Researcher: The target is a bacterial BolA family transcriptional regulator.

Target sequence: MDGKYIKDKLENIIPKTTAKVTGDGTHFEATIVSVAFEGKSTLERHKMVYSALQEEMVEDIHALSLKTFSPEEFNKE

Starting binder sequence: SWKKVALRELKKLEKKAEKRPDGPPEEFIFRIAMILIKDGIRVAKESKQPEKELEKDEESFMKEIVSVASGLPRNQIRKFIEMAKKMLAQ

Structure prediction before any mutation:
Amino acid sequence: MDGKYIKDKLENIIPKTTAKVTGDGTHFEATIVSVAFEGKSTLERHKMVYSALQEEMVEDIHALSLKTFSPEEFNKE
Amino acid sequence: SWKKVALRELKKLEKKAEKRPDGPPEEFIFRIAMILIKDGIRVAKESKQPEKELEKDEESFMKEIVSVASGLPRNQIRKFIEMAKKMLAQ
């Protein structure tokens, strides 16, 4: 499994989301920017990501490191 | 706080485990439960939220972890609890 598949799935399932995913096929790092994260805690945001990747978490993903931002948080850099 | 919340939910899981049959390993479920508990510990250590709001989020997240882990055979639930307690002690 490659990072593009995970990126596309996240962007299709979580509305108004941009994801960049890197990894080696089993260990992935994802940076995710979404309007859907506005007003949500980090744990709530991570739950949304895990729910979107439910099947992949079971079969393919051995480790997943998340960085989650609202658009405002991401733009303040 | 997170440690108290996590230990409380793990105790409930331990009671559920005693009613579960032994069975073949569910390695994928076990891996998911381990990923989730490690993530919750990391987020709790790095959080800047007020303790009251963090405690509510922690309880909700921990209940989800317990729900995932409760699908494991009894011996894997016991192993998960042992490893989670060690991580919480650090």
């Amino acid at each position: 499994m490659d990072g593009k598949y995970i990126k596309d799935k996240l962007e299709n399932i979580i509305p108004k989301t941009t994801a960049k995913v890197t990894g080696d096929g089993t260990h992935f790092e994802a940076t995710i920017v979404s309007v859907a994260f506005e007003g949500k805690s980090t744990l709530e945001r991570h739950k949304m990501v895990y729910s979107a990747l439910q099947e992949e978490m079971v079969e393919d993903i051995h480790a997943l490191s998340l960085k989650t931002f609202s658009p405002e948080e991401f733009n303040k850099e | 706080s997170w440690k108290k919340v996590a230990l409380r939910e793990l105790k409930k899981l331990e009671k559920k485990a005693e009613k579960r049959p032994d069975g073949p390993p569910e390695e994928f479920i076990f891996r998911i439960a381990m990923i989730l508990i490690k993530d919750g510990i990391r987020v709790a250590k790095e959080s800047k939220q007020p303790e009251k709001e963090l405690e509510k989020d922690e309880e909700s997240f921990m209940k989800e972890i317990v729900s995932v882990a409760s699908g494991l055979p009894r011996n894997q639930i016991r192993k998960f609890i042992e490893m989670a307690k060690k991580m919480l002690a650090q």

Modeller: All structures here, and all judgements of whether a mutation raises, lowers or preserves binding, are computed rather than measured.

Researcher: In the model, does a binder with glutamate in place of Ile35 and tryptophan in place of Val43 form a tighter or looser complex?

Modeller: The modelled complex is looser, so the starting design remains the parent, the best so far. In the binder's second helix, Ile35 rests against the target's Met57, His62 and Ala63, and Val43 against its Thr42 and Leu43. The mutant cannot be placed reliably. A buried charge or excess bulk could be responsible.

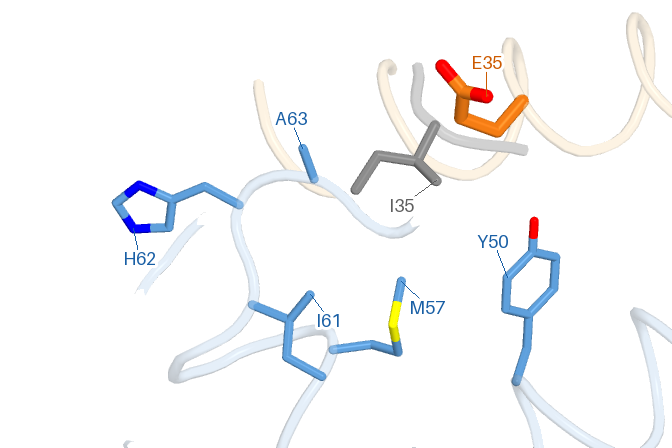
Glutamate in place of Ile35, with the old side chain gray, the new one orange, and target residues including Met57, His62 and Ala63 blue. Each close-up shows one of several predicted models, with close polar atoms joined by dashes; the text follows the consensus of the predictions, so the two can differ.

Researcher: With histidine in place of Arg31 and methionine in place of Val43, is binding tightened or loosened?

Modeller: Loosened, by the look of the prediction. Arg31, also in the second helix, hydrogen-bonds to the target backbone at Met57, Val58 and Ile61. Histidine may be too short to do so, but the mutant's placement is uncertain and methionine could share the blame.

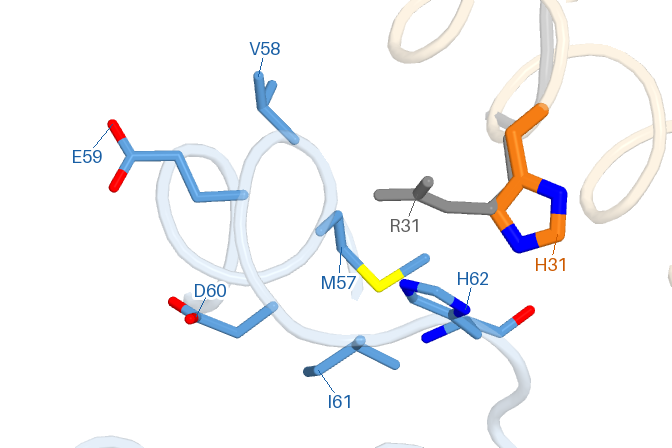
Histidine in place of Arg31, overlaid on the parent's pose near target Met57, Val58, Ile61 and His62.

Researcher: How would binding shift with phenylalanine in place of Ile32 and leucine in place of Gly40?

Modeller: It is predicted to strengthen greatly, and this design becomes the parent. Both mutations lie in the second helix. Phe32 keeps isoleucine's contacts with target Met57 and Val58 and adds Gln54, while Leu40, like glycine, only grazes target Leu43. Among other shifts, binder Arg31 trades its hydrogen bond to target Ile61 for one to His62. The ring's broader coverage may help, but the mutations' effects are not separated.

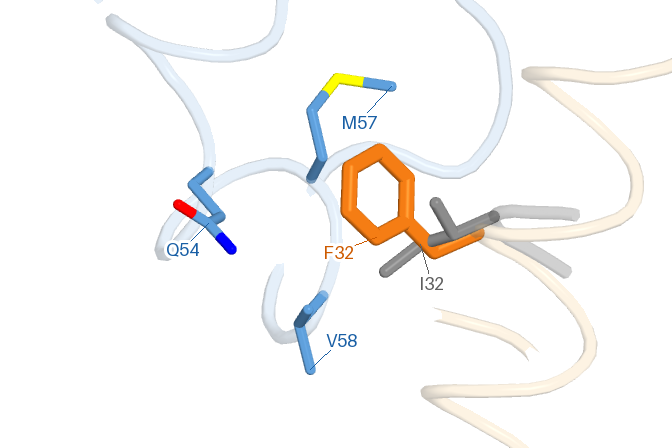
Phenylalanine in place of Ile32, with target Gln54, Met57 and Val58.

Researcher: Does binding get worse or better with phenylalanine in place of Val43 and tryptophan in place of Glu64?

Modeller: Much worse, the model suggests, so neither is kept. Phe43 still meets target Thr42 and Leu43. In the third helix, Trp64 lies against target Lys47 and Tyr50, where glutamate hardly reaches Lys47. However, binder Asp57 and Arg31 lose their hydrogen bonds to target Ser41 and His62, respectively. The added bulk may disturb how the binder sits.

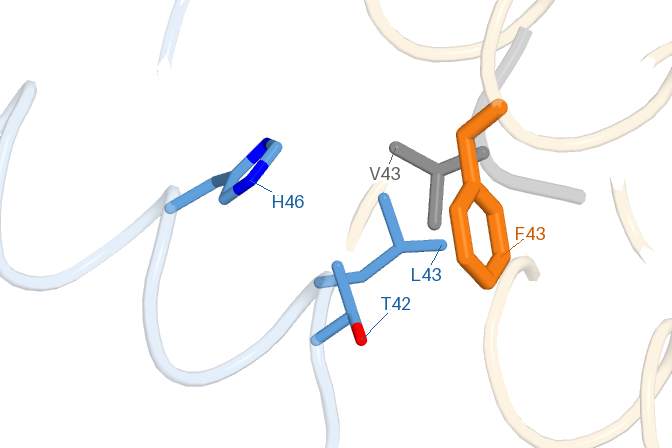
Phenylalanine in place of Val43, with target Thr42, Leu43 and His46.

Researcher: Does phenylalanine in place of Glu64 tighten or loosen the complex?

Modeller: It tightens the modelled complex and is carried forward. Glutamate's marginal contact gives way to a ring lying against target Lys47, Tyr50, Ser51 and Gln54. Lysine's hydrocarbon stem and tyrosine's ring plausibly offer a good surface for a nonpolar side chain.

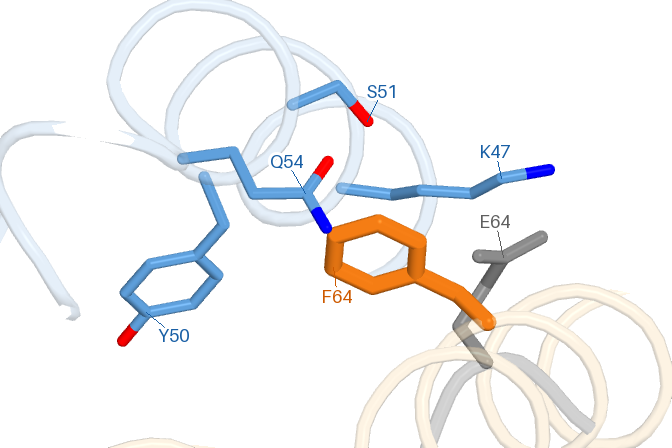
Phenylalanine in place of Glu64, with target Lys47, Tyr50, Ser51 and Gln54.

Researcher: With tryptophan in place of Phe61, is binding tightened or loosened?

Modeller: Greatly loosened in the prediction, so Phe61 stays. From the third helix, either ring contacts target Leu43, His46, Lys47 and Tyr50, so the contacts alone do not explain the drop. The site may fit phenylalanine too closely to accept a larger ring comfortably.

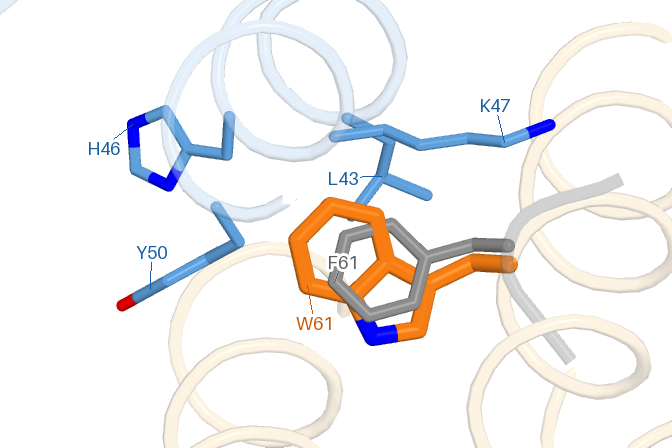
Tryptophan in place of Phe61, with target Leu43, His46, Lys47 and Tyr50.

Researcher: How would binding shift with valine in place of Leu36 and phenylalanine in place of Asp39?

Modeller: It is expected to weaken sharply, and the parent stands. In the second helix, Leu36 leans on target Tyr50, while Asp39 hydrogen-bonds to target His46 and Tyr50. Phenylalanine cannot make those bonds, and valine has less reach than leucine. Either could matter, but there is no dependable model of the new contacts.

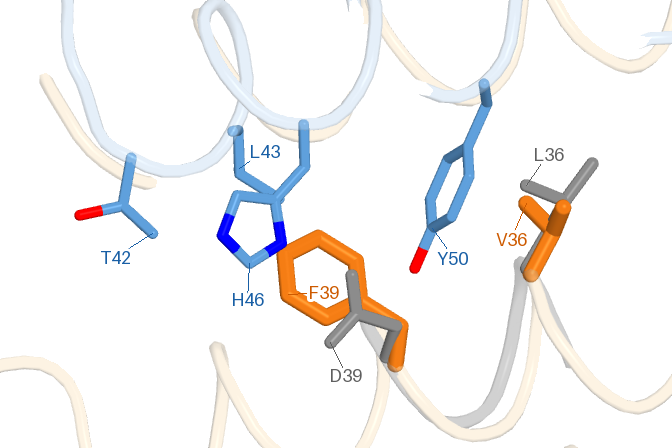
Phenylalanine in place of Asp39 and valine in place of Leu36, with target residues including His46 and Tyr50.

Researcher: Does binding get worse or better with valine in place of the binder's Glu58?

Modeller: Most likely neither, according to the model, so the parent is retained. Either side chain at this third-helix position only brushes target Leu43, which probably leaves a nonpolar replacement little to gain.

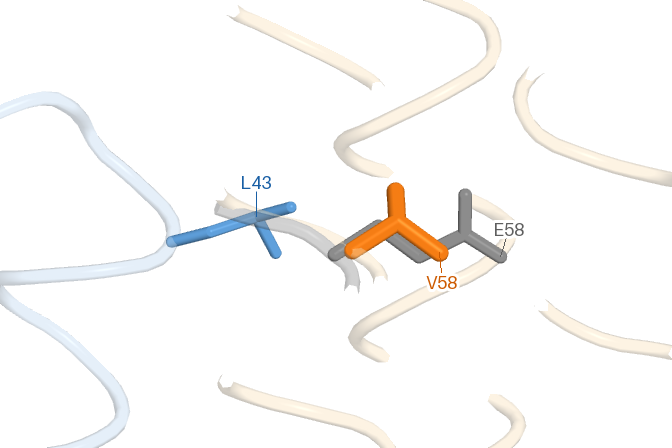
Valine in place of binder Glu58, with target Leu43.

Researcher: Do leucine in place of Ile35 and tryptophan in place of Phe61 tighten or loosen the complex?

Modeller: They loosen the predicted complex considerably and are dropped. Leu35 keeps target Met57 but exchanges His62 for Tyr50, and binder Arg31 loses its hydrogen bond to the backbone of target Val58. Trp61 has the same partners as phenylalanine. Since tryptophan alone already does great harm, leucine's own effect is unclear, beyond failing to rescue it.

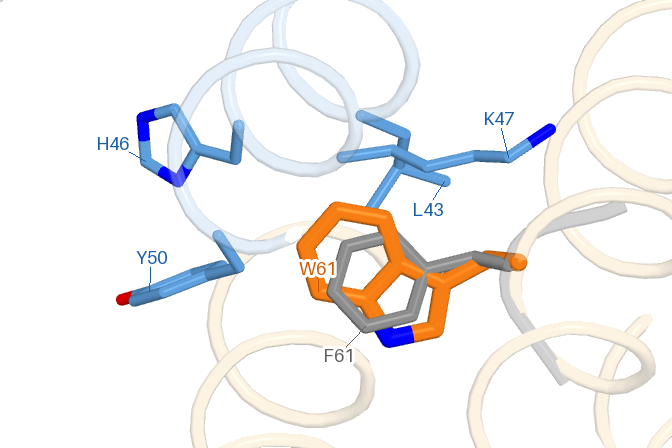
Tryptophan in place of Phe61 in the double mutant, with target Leu43, His46, Lys47 and Tyr50.

Researcher: With valine in place of Ser60, is binding tightened or loosened?

Modeller: Seemingly neither in the prediction, so serine stays. This third-helix residue hydrogen-bonds to target Lys47, whereas valine simply rests against that lysine. The new contact may offset the lost bond, or the bond may contribute little.

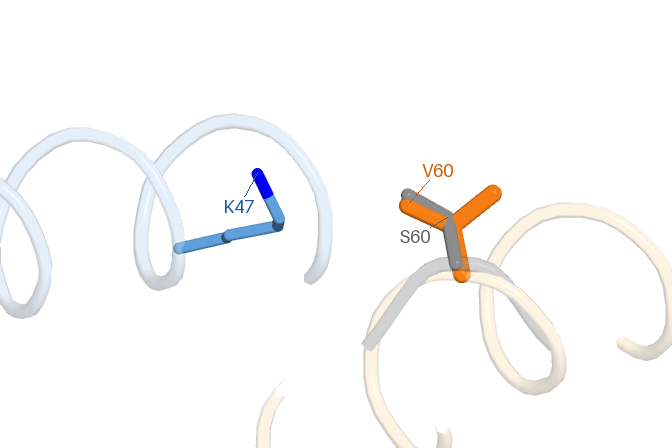
Valine in place of Ser60, with target Lys47.

Researcher: How would binding shift with leucine in place of Phe32 and tyrosine in place of Val43?

Modeller: Predicted binding weakens greatly, and neither is kept. In the current parent, Phe32 spans target Tyr50, Gln54, Met57 and Val58, but leucine retains only Met57. Tyr43 keeps valine's partners, target Thr42 and Leu43. Losing the ring's coverage is a plausible cause, though tyrosine's bulk could contribute.

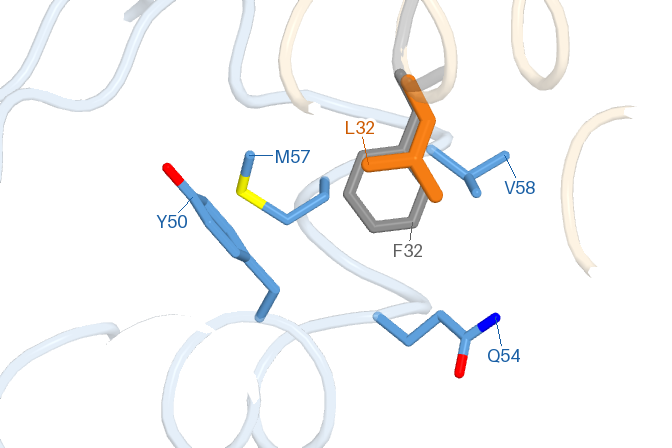
Leucine in place of Phe32, with target Tyr50, Gln54, Met57 and Val58.

Researcher: Does binding get worse or better with isoleucine in place of Phe28 and leucine in place of Gln49?

Modeller: Much worse, as computed, so the parent stands. In the second helix, Ile28 contacts target Val58 as phenylalanine does, and the binder's loop position 49 scarcely reaches target Ser41 either way. Binder Ile35 gains contact with target Tyr50, but Arg31 loses its backbone bond to target Val58. That loss may matter, though it cannot be assigned to either mutation.

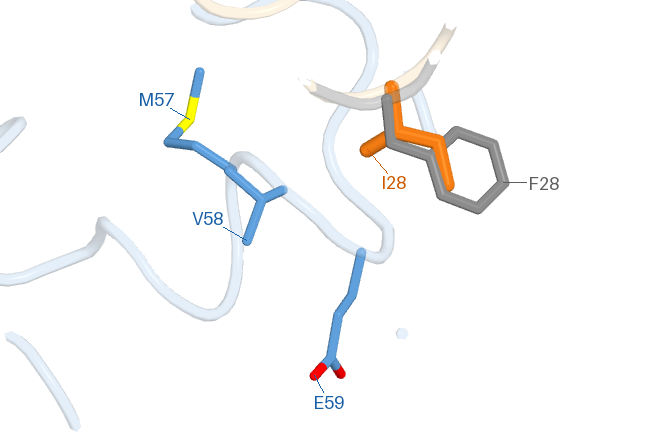
Isoleucine in place of Phe28, with target Met57, Val58 and Glu59.

Researcher: Do phenylalanine in place of Ser60 and leucine in place of Phe61 tighten or loosen the complex?

Modeller: They loosen the modelled complex substantially and are set aside. Phe60 touches target Lys47 without serine's hydrogen bond. Leu61 keeps target Lys47 but loses Leu43, His46 and Tyr50. Since valine at 60 gives up the same bond harmlessly, the shrunken contact at 61 is the likelier cause, although Phe60 is not cleared.

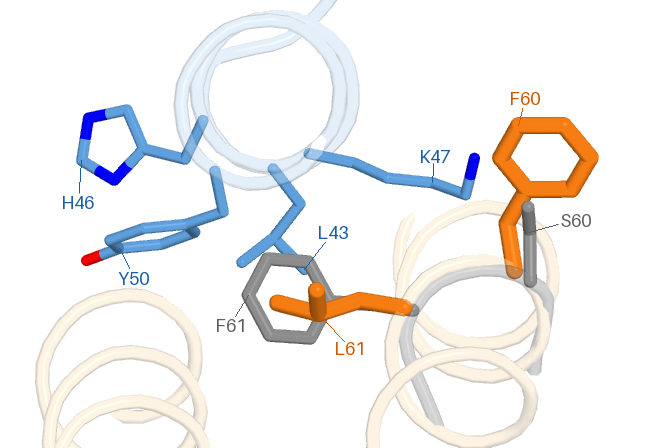
Leucine in place of Phe61 and phenylalanine in place of Ser60, with target Leu43, His46, Lys47 and Tyr50.

Researcher: With tryptophan in place of Phe64, is binding tightened or loosened?

Modeller: Loosened, going by the model, so Phe64 stays. Tryptophan holds on to target Lys47 and Tyr50 but loses Ser51 and Gln54, and binder Ser60 no longer hydrogen-bonds to that lysine. The larger ring seems to fit this stretch of target helix less well.

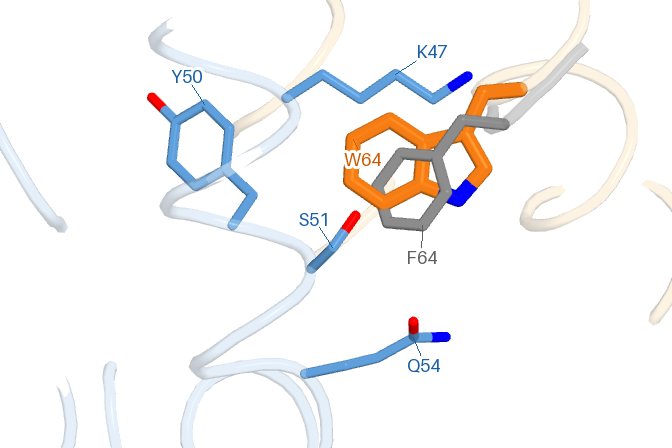
Tryptophan in place of Phe64, with target Lys47, Tyr50, Ser51 and Gln54.

Researcher: How would binding shift with tyrosine in place of Arg31?

Modeller: It is predicted to weaken, so arginine is retained. Arg31 hydrogen-bonds to the backbone of target Val58 and lies against His62, while tyrosine finds no stable contact. Arginine's long, flexible side chain, tipped with hydrogen-bond donors, probably suits that backbone better than a rigid ring.

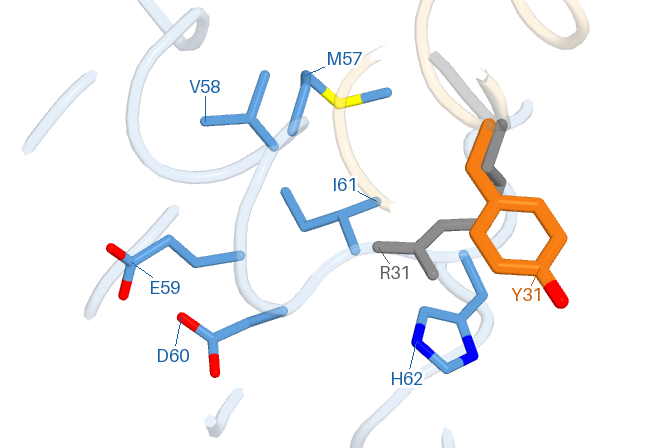
Tyrosine in place of Arg31, with target Met57 through His62.

Researcher: Does binding get worse or better when tyrosine in place of Arg31 comes with tyrosine in place of Leu54?

Modeller: Far worse than the parent's, in the prediction, and neither is kept. Tyr31 again lacks a lasting contact. In the third helix, Tyr54 skims target Thr42 where leucine skims Leu43. The drop exceeds that for Tyr31 alone, suggesting that Tyr54 adds a cost here, which the contacts do not explain.

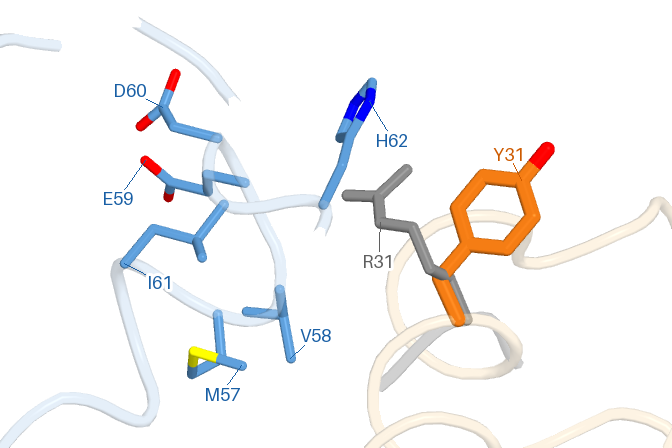
Tyrosine in place of Arg31 in the double mutant, with target Met57 through His62.

Researcher: Does glycine in place of Phe28 tighten or loosen the complex?

Modeller: It tightens the computed complex and is carried forward. Phe28 rests on target Val58, whereas glycine only grazes Met57 and Val58, and binder Ile29 now settles against that valine. Removing the side chain may make room for its neighbour, which isoleucine at 28 would not do.

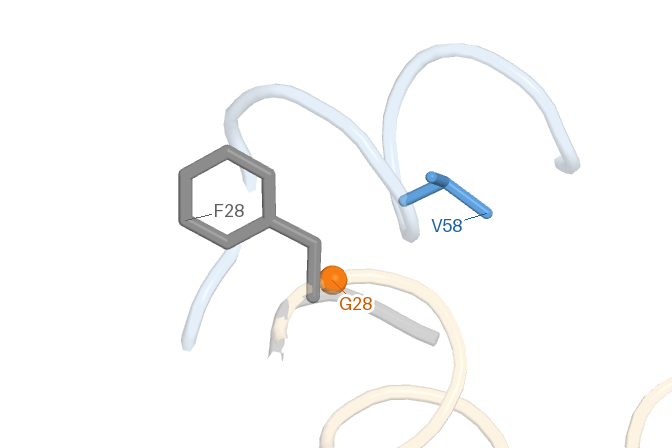
Glycine in place of Phe28, with target Val58.

Researcher: Which design is best overall?

Modeller: The one with glycine in place of Phe28, phenylalanine in place of both Ile32 and Glu64, and leucine in place of Gly40. It is predicted to bind far better than the start, with a confidently modelled interface.

Final sequence: SWKKVALRELKKLEKKAEKRPDGPPEEGIFRFAMILIKDLIRVAKESKQPEKELEKDEESFMKFIVSVASGLPRNQIRKFIEMAKKMLAQ

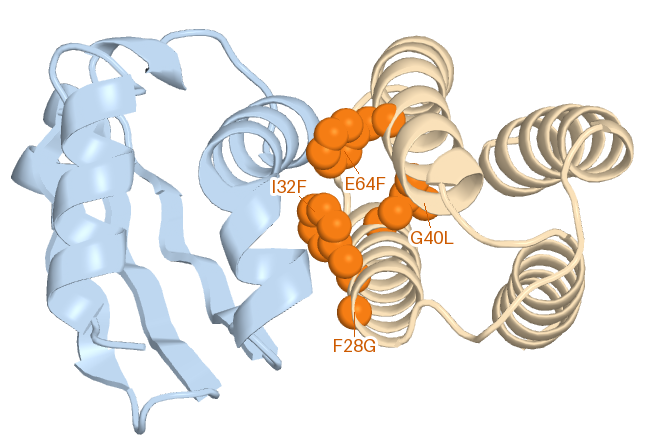
The whole final complex, with the target pale blue, the binder pale orange and side chains that differ from the start as orange spheres.

Researcher: What does this target want from a binder?

Modeller: The predictions favor phenylalanines at binder positions 32, 61 and 64, covering the target's helical surface from Leu43 to Val58 and converging on Tyr50. Fit seems to matter more than size: tryptophan does worse than phenylalanine at 61 and 64, and paired mutations that include leucine at 32 or 61 also fare poorly.

They also favor arginine at binder position 31 to bond with the target backbone, and glycine at 28, with Ile29 meeting target Val58. The evidence for keeping the binder's nonpolar Ile35 and Leu36, hydrogen-bonding Asp39 and compact Val43 comes only from paired mutations. Still, every design with a larger residue at 43 is predicted to bind less well, so bulk there is best avoided. Valine at binder position 58 or 60 brings no expected gain.